The target was ThiS, a thiamine biosynthesis protein from Bacillota.

Target sequence: MIKVNGLKIEFKHGMTVADALKSAGKSPDSMTLVVLDGKLLPCGQPYKDSLADGSEIRLLPIVSGG

Starting antibody Fv, numbered sequentially along each chain: VH: QVQLVESGGGVVQPGRSLRLSCAASGFTVSDYFMHWVRQTPDRGLEWVAIIFHNGNIKFYADSVKGRFTISRDNYKNTLYLQMNSLRAEDTAVYFCARELRPGIIGLGLAYWGQGTLVTVSS VL: DIQMTQSPSTLSASVGDRVTITCRASQSVDDYLAWYQQKPGKAPKLLIYKASNLQTGVPSRFSGSGSGTEFTLTISGLQPDDFVTYYCLQVMELATFGQGTKVEIK

A model of the two together, with the target as the first chain:
Amino acid sequence: MIKVNGLKIEFKHGMTVADALKSAGKSPDSMTLVVLDGKLLPCGQPYKDSLADGSEIRLLPIVSGG
Amino acid sequence: QVQLVESGGGVVQPGRSLRLSCAASGFTVSDYFMHWVRQTPDRGLEWVAIIFHNGNIKFYADSVKGRFTISRDNYKNTLYLQMNSLRAEDTAVYFCARELRPGIIGLGLAYWGQGTLVTVSS
Amino acid sequence: DIQMTQSPSTLSASVGDRVTITCRASQSVDDYLAWYQQKPGKAPKLLIYKASNLQTGVPSRFSGSGSGTEFTLTISGLQPDDFVTYYCLQVMELATFGQGTKVEIK
Repeated sequence: MIKVNGLKIEFKHGMTVADALKSAGKSPDSMTLVVLDGKLLPCGQPYKDSLADGSEIRLLPIVSGG
Repeated sequence: QVQLVESGGGVVQPGRSLRLSCAASGFTVSDYFMHWVRQTPDRGLEWVAIIFHNGNIKFYADSVKGRFTISRDNYKNTLYLQMNSLRAEDTAVYFCARELRPGIIGLGLAYWGQGTLVTVSS
Repeated sequence: DIQMTQSPSTLSASVGDRVTITCRASQSVDDYLAWYQQKPGKAPKLLIYKASNLQTGVPSRFSGSGSGTEFTLTISGLQPDDFVTYYCLQVMELATFGQGTKVEIK
């Protein structure tokens, strides 16, 4: 089981962050940060990071501060 | 011995600026997501700002956006809050706080300083 | 923005009582919720993280439960030092505190 912003997605061996986001109907833009298991992923890449069963993904919208 | 010590609070007039410091010891500040939180008797605890462990990403509460800047000095192991265009509603005790684990966001603010009082009044 | 509402605002109890404090989120925060205790003149102290995990050094009489939009902090067997203020904090999207619950001696 994977979570994307709390939405449960079936885990499949070999599943990537990109796969989970697609299954959740999410397409993060350049104004969205992707956090995997509490760790920030680099922006602007294909998100091929591997998932483990129980992985949790959060999307944080960037609001330019400051 | 994780320790956070805030300083730089005081009484200032509306429209003026103030810089708060948070000296950290027992850990490396750039390994953690770091926060500022403020508190008043009337409004309770209010999250103010975060700086990401990589130092390039910052977020602010809407109430301070455009006026406050969070920053850090890795050599001095110190977190800062630059507060410009201060208003009466910015009167509060300001705490710096650290996330529970290095490089992780979303567990909670595990370590806090004792706070520094900022009073904005004519 | 995620709003957090605590209830009750004030709670009267006696030493030894079991009490519950509720925190409700305006949208799901899954289990990204923390509970804090704050004594007068002190910084908040983390009690519970990820809705139900007890922070190191916190007495086992404290427990947390819930997910999604509704969460509870339970204190089983109130001690004299527990008559202070408690806050919830959502950390799903940045951070938002509840307004606090003051536990007072009856």

All structures and binding outcomes described here were predicted by computation, and none was measured.

Round 1 tried heavy-chain Ile105Pro in CDR-H3. The isoleucine lay against target Val35, while its backbone hydrogen-bonded to target Arg58 and the backbone of Gly38. The replacement was expected to lower affinity sharply, and the starting design remained the baseline, the best design so far. No reliable binding mode emerged. Proline lacks an amide hydrogen and restricts the backbone, so it probably disrupted the pairing with target Gly38.

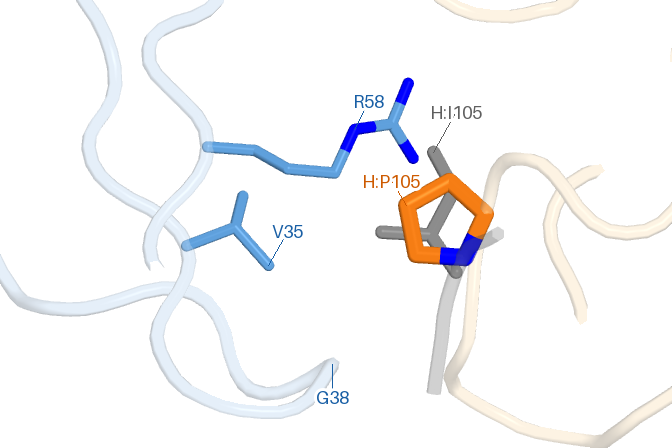
Heavy-chain Ile105Pro is shown with the old side chain in gray, the new one in orange, and target Val35, Gly38 and Arg58 in blue. Each close-up shows one of several predicted models, with close polar atoms joined by dashes; some don't hold up in repeat predictions, and the text doesn't count them.

Round 2 made light-chain Glu93Phe in CDR-L3, where the glutamate only grazed target Leu60 and Pro61. With this variant, binding was expected to increase, and it became the baseline. The phenylalanine rested against target Asn5, suggesting that a broad ring made better use of this surface than a loosely engaged charge.

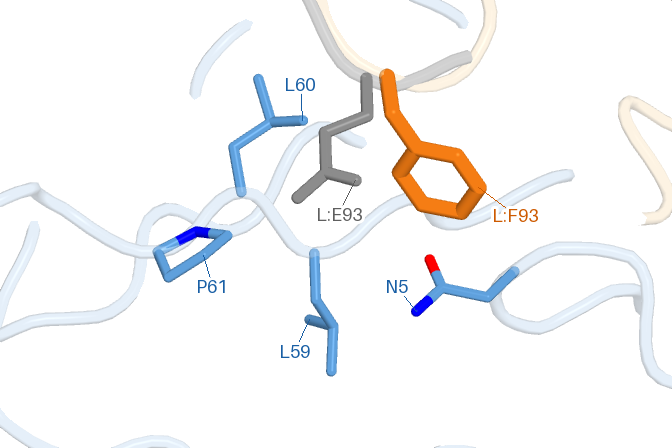
Light-chain Glu93Phe is shown with target Asn5, Leu59, Leu60 and Pro61.

Round 3 combined heavy-chain Phe52Leu + light-chain Phe93Val. The first ring, in CDR-H2, covered target Leu33 and Leu40, and the second met target Asn5. When the pair was introduced, predicted binding declined steeply, and neither was kept. The complex could not be modelled with confidence. Smaller side chains may have left both patches underfilled.

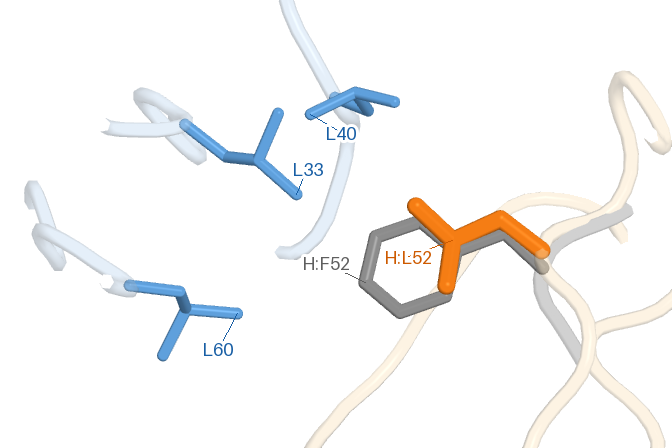
Heavy-chain Phe52Leu is shown with target Leu33, Leu40 and Leu60.

Round 4 tested light-chain Asp30Ile in CDR-L1. The aspartate sat against target Lys3 and Gly6 and formed a salt bridge with the lysine, although it also lay near the like charge of target Glu56. Following the replacement, the complex was predicted to be far less stable, so the baseline stood. No dependable structure resulted, but losing the salt bridge probably cost more than relief from repulsion could repay.

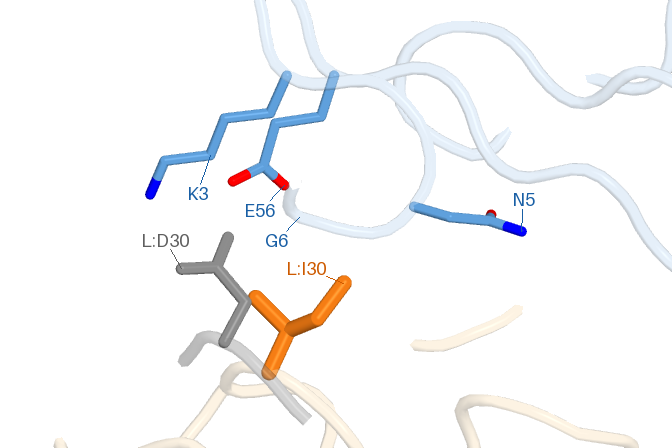
Light-chain Asp30Ile is shown with target Lys3, Asn5, Gly6 and Glu56.

Round 5 paired heavy-chain Leu100Ser + light-chain Phe93Lys. The CDR-H3 leucine had no consistent contact with the target, whereas the phenylalanine leaned on target Asn5. Incorporating both was predicted to reduce affinity, and they were dropped. The serine also stayed clear of the target, and the lysine merely brushed target Leu60. Loss of the ring's packing was a likely cause, though the serine could have altered its loop indirectly.

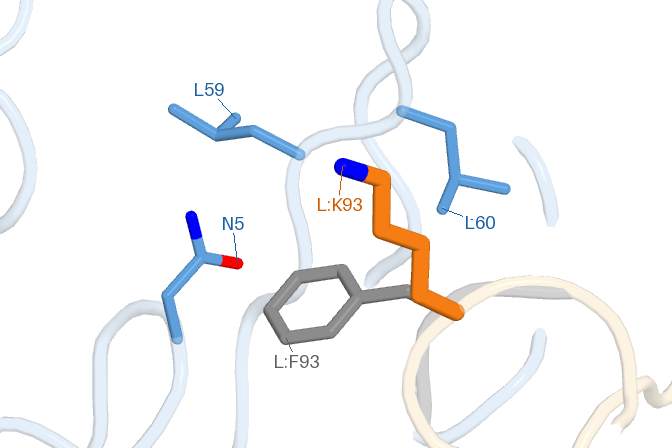
Light-chain Phe93Lys is shown with target Asn5, Leu59 and Leu60.

Round 6 introduced heavy-chain Ile105Arg + light-chain Asp30Ser. The isoleucine engaged target Val35, Gly38 and Arg58, and the aspartate paired with target Lys3. The variant was predicted to bind much worse and was set aside. It gave no trustworthy binding mode, but charge offered an explanation: arginine would bring a bulky cation near target Arg58, and serine could not sustain the salt bridge.

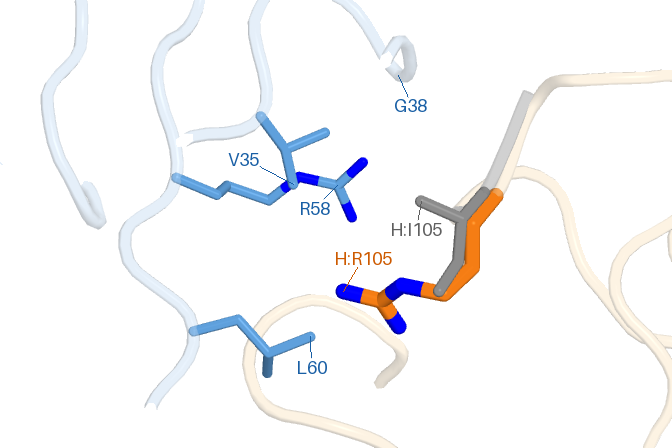
Heavy-chain Ile105Arg is shown with target Val35, Gly38, Arg58 and Leu60.

Round 7 examined heavy-chain Phe52Asn + Ile104Leu. The phenylalanine spanned target Leu33 and Leu40, and the CDR-H3 isoleucine lay along target Gly38 and Lys39. These replacements were expected to lower affinity and were not retained. The new leucine preserved the isoleucine's contacts, but the asparagine scarcely reached target Leu40, and heavy-chain Ile57 shifted from target Leu33 to Leu40. A small polar side chain seemed poorly suited to this hydrophobic patch.

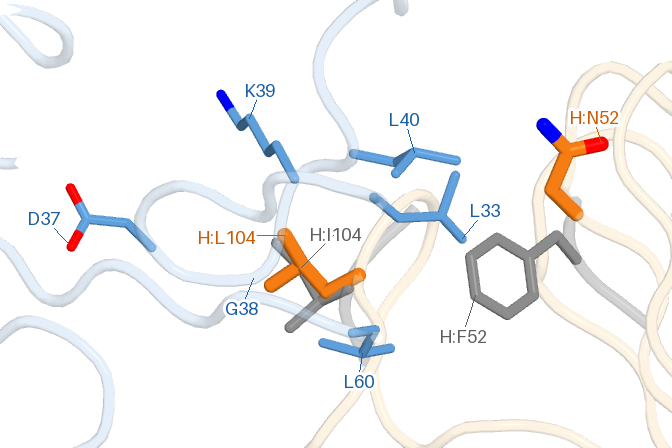
Heavy-chain Phe52Asn + Ile104Leu is shown with target Leu33, Gly38, Lys39 and Leu40.

Round 8 tried heavy-chain Phe52Leu + light-chain Phe93Leu, replacing the ring on target Leu33 and Leu40 and the ring on target Asn5. Once both were in place, binding was expected to decrease, leaving the baseline unchanged. Heavy-chain Leu52 held only target Leu40, while light-chain Leu93 skimmed target Leu59 and Leu60. Hydrophobicity apparently could not substitute for aromatic shape. This variant differed from that of round 3 only at light-chain position 93, so its milder decline indicated that leucine was better tolerated there than valine.

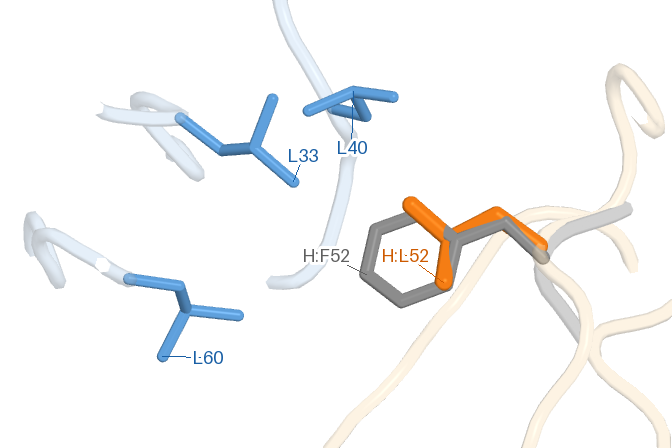
Heavy-chain Phe52Leu is shown beside target Leu33, Leu40 and Leu60.

Round 9 made light-chain Tyr32Arg in CDR-L1. The tyrosine hydrogen-bonded to target Glu56 and lay against target Arg58. When arginine was introduced, predicted binding declined greatly, and tyrosine was kept. The binder could not be placed with confidence. Although arginine might have paired with the glutamate, it probably exchanged favorable ring packing on target Arg58 for repulsion.

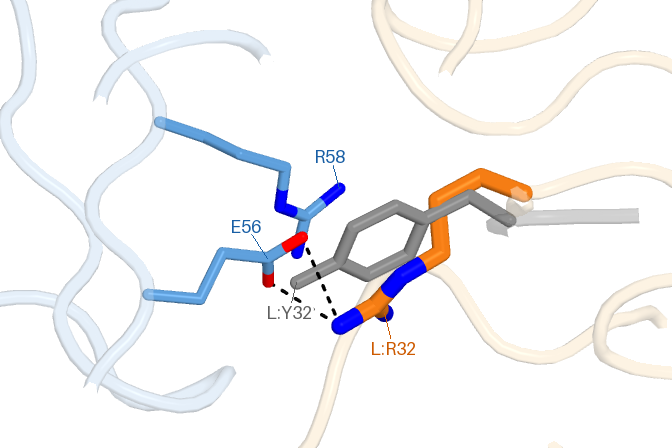
Light-chain Tyr32Arg is shown with target Glu56 and Arg58.

Round 10 combined heavy-chain Gly106Ile + light-chain Asp31Ser. The CDR-H3 glycine lightly touched target Arg58, and the CDR-L1 aspartate sat near the like charge of target Glu56. Following these replacements, the complex was predicted to be much less stable, and both were discarded. No reliable structure was available to explain this. Serine should have eased repulsion, so crowding or backbone strain from the isoleucine was the likelier cause, though neither was tested alone.

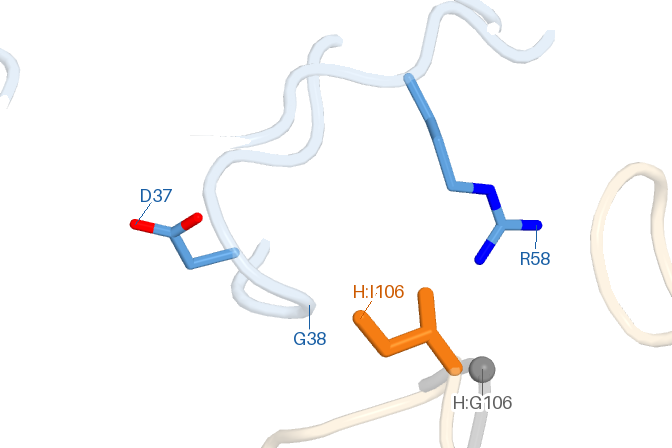
Heavy-chain Gly106Ile is shown with target Asp37, Gly38 and Arg58.

Round 11 tested heavy-chain Phe33Val + Phe59Leu. The first ring, in CDR-H1, only grazed target Gly38, while the second, in CDR-H2, contacted target Leu33 and Ile62. Incorporating the pair was predicted to boost affinity, and both joined light-chain Phe93 in the baseline. The valine made no consistent target contact, and the leucine retained target Ile62. These contacts did not explain the gain, which could not be assigned to either replacement.

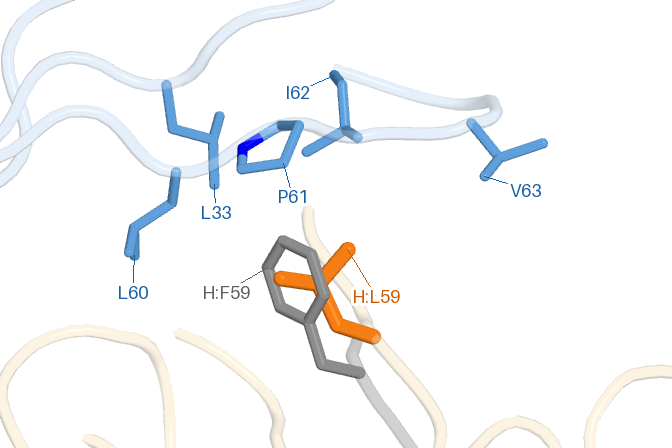
Heavy-chain Phe59Leu is shown with target Leu33, Pro61 and Ile62.

Round 12 paired heavy-chain Asn54Asp + light-chain Tyr32Gly. The CDR-H2 asparagine just reached target Leu40, and the tyrosine engaged target Glu56 and Arg58. The variant was predicted to bind far worse and was dropped. Neither new residue held a contact with the target, and light-chain Met92 lost its backbone hydrogen bond to target Arg58. The tyrosine may therefore have helped position that arginine for other partners.

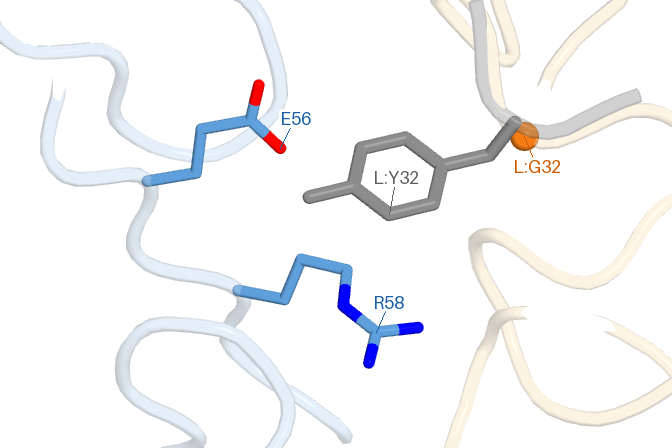
Light-chain Tyr32Gly is shown with target Glu56 and Arg58.

Round 13 introduced light-chain Met92Ser + Phe93Ile in CDR-L3. Both original side chains met target Asn5, and the methionine also lay along target Arg58 and hydrogen-bonded to it through the backbone. With this variant, binding was expected to decrease markedly, so the baseline stood. Serine kept the backbone bond but lost the packing, and isoleucine only brushed target Leu60. The hydrogen bond apparently was not enough without the surrounding side-chain contacts.

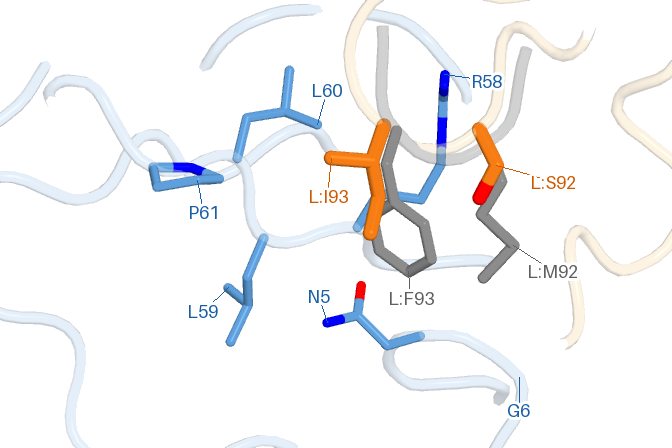
Light-chain Met92Ser + Phe93Ile is shown with target Asn5, Arg58 and Leu60.

Round 14 examined heavy-chain Asn54Leu + light-chain Met92Ser. The asparagine had marginal contact with target Leu40, while the methionine bridged target Asn5 and Arg58. When these were introduced, predicted binding declined steeply, and neither was kept. Leucine found no steady partner, and serine retained only the backbone bond. Light-chain Asp30 and Phe93 also lost their packing against target Lys3 and Asn5, respectively, suggesting that the methionine had supported its neighbors.

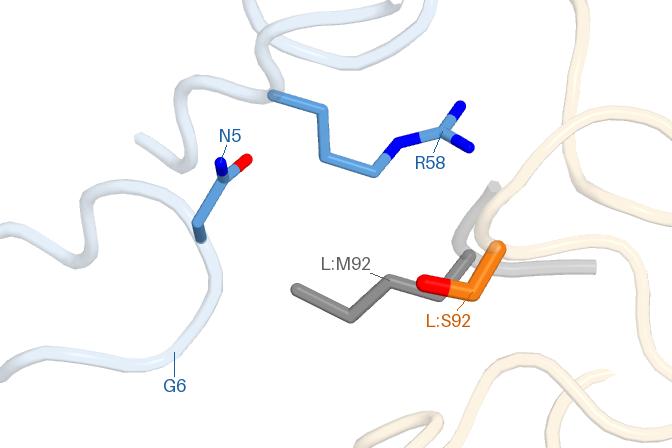
Light-chain Met92Ser is shown with target Asn5, Gly6 and Arg58.

Round 15 tried heavy-chain Ile104Ser + light-chain Tyr32Arg. The isoleucine covered target Gly38 and Lys39, and the tyrosine linked target Glu56 and Arg58. Following the two replacements, the complex was predicted to be far less stable, and the baseline was unchanged. No convincing binding mode emerged. The arginine alone had produced such a result in round 9, so any added cost of the serine remained unknown.

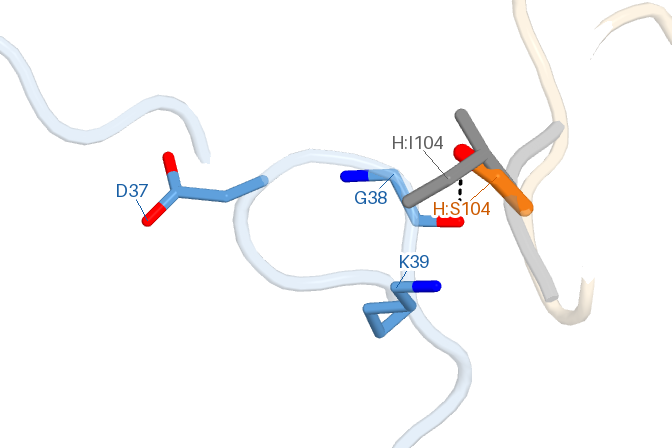
Heavy-chain Ile104Ser is shown with target Asp37, Gly38 and Lys39.

Round 16 combined heavy-chain Leu59Ala + light-chain Asp30Glu. The leucine touched target Ile62, and the aspartate met target Gly6 and formed the salt bridge with target Lys3. Incorporating both was predicted to reduce affinity, and they were set aside. Alanine still reached target Ile62. Glutamate kept the salt bridge and added a hydrogen bond to the backbone of target Gly6, but no longer packed against target Lys3 and remained near target Glu56. Looser packing at either site may have outweighed the new bond.

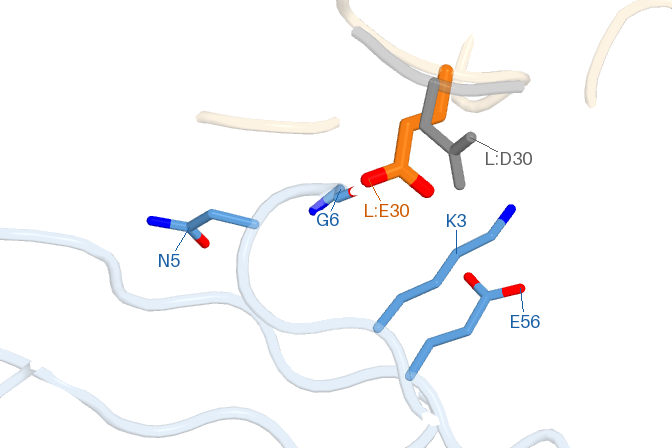
Light-chain Asp30Glu is shown with target Lys3, Asn5, Gly6 and Glu56.

Round 17 made heavy-chain Phe52Tyr, adding a hydroxyl to the ring that lay on target Leu33 and Leu40. The variant was predicted to bind worse, and phenylalanine was retained. Tyrosine touched the same leucines, so the contacts gave no clear reason. Its hydroxyl may have been costly to accommodate in nonpolar surroundings.

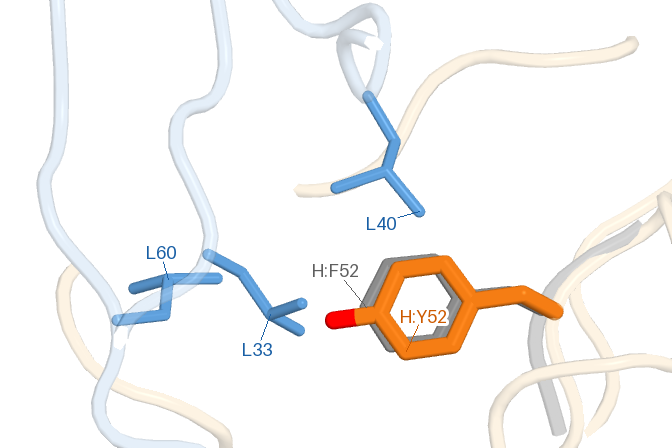
Heavy-chain Phe52Tyr is shown with target Leu33, Leu40 and Leu60.

Round 18 paired heavy-chain Ile105Asn + light-chain Lys50Arg. The isoleucine rested on target Val35 and made backbone hydrogen bonds to target Gly38 and Arg58, while the CDR-L2 lysine formed a salt bridge with target Glu56. The replacements were expected to raise affinity, and both entered the baseline. Asparagine gave up the valine contact but kept the backbone bonds and added a side-chain hydrogen bond to target Arg58. The new arginine maintained the salt bridge, and heavy-chain Leu59 gained contact with target Leu33. The added hydrogen bond plausibly helped, although neither replacement was tested alone.

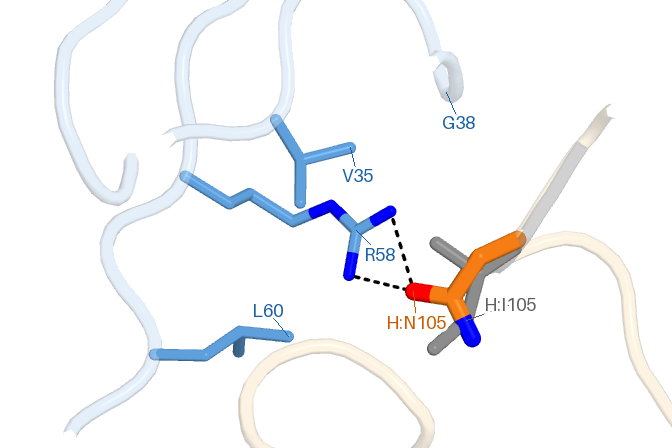
Heavy-chain Ile105Asn is shown with target Val35, Gly38, Arg58 and Leu60.

The best design overall carried heavy-chain Phe33Val + Phe59Leu + Ile105Asn and light-chain Lys50Arg + Glu93Phe. It was predicted to bind far better than the starting design, with a confidently modelled interface.

Its sequence was: VH: QVQLVESGGGVVQPGRSLRLSCAASGFTVSDYVMHWVRQTPDRGLEWVAIIFHNGNIKLYADSVKGRFTISRDNYKNTLYLQMNSLRAEDTAVYFCARELRPGINGLGLAYWGQGTLVTVSS VL: DIQMTQSPSTLSASVGDRVTITCRASQSVDDYLAWYQQKPGKAPKLLIYRASNLQTGVPSRFSGSGSGTEFTLTISGLQPDDFVTYYCLQVMFLATFGQGTKVEIK

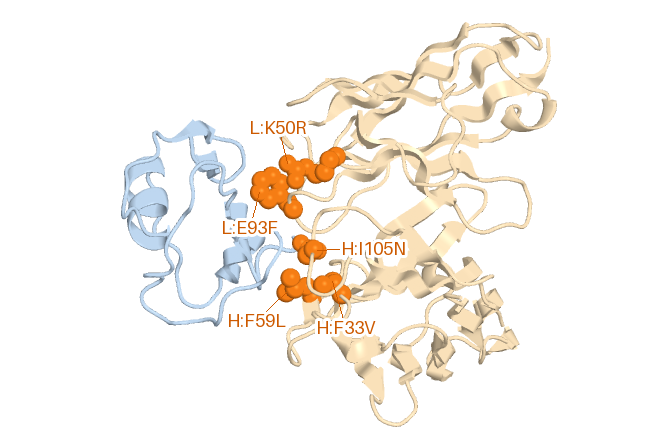
The whole final complex is shown with the target in pale blue, the binder in pale orange, and side chains that differ from the start as orange spheres.

Taken together, the predictions favored a binder that surrounded target Arg58 with packing and uncharged hydrogen-bond partners. Light-chain Tyr32 and Met92 supplied a ring and a long nonpolar side chain, while heavy-chain Asn105 and the backbones of light-chain Val91 and Met92 supplied the hydrogen bonds. Nearby, the preferred light chain offered aspartate at position 30 for target Lys3, a positive charge at 50 for target Glu56, and phenylalanine at 93 for target Asn5.

On the heavy chain, the predictions favored nonpolar Phe52, Ile57 and Leu59 over the patch formed by target Leu33, Leu40 and Ile62. They also favored a CDR-H3 with an aliphatic residue at 104, glycine at 106, and a backbone at 105 able to pair with target Gly38. Heavy-chain framework Asp62 hydrogen-bonded to the backbone of target Gly66 in the final model, but its importance was untested.

The predictions argued against proline at heavy-chain position 105, arginine close to target Arg58, and removal of the negative charge facing target Lys3. They also disfavored every alternative tried for heavy-chain Phe52 and light-chain Tyr32, Met92 and Phe93, although much of that evidence came from paired replacements.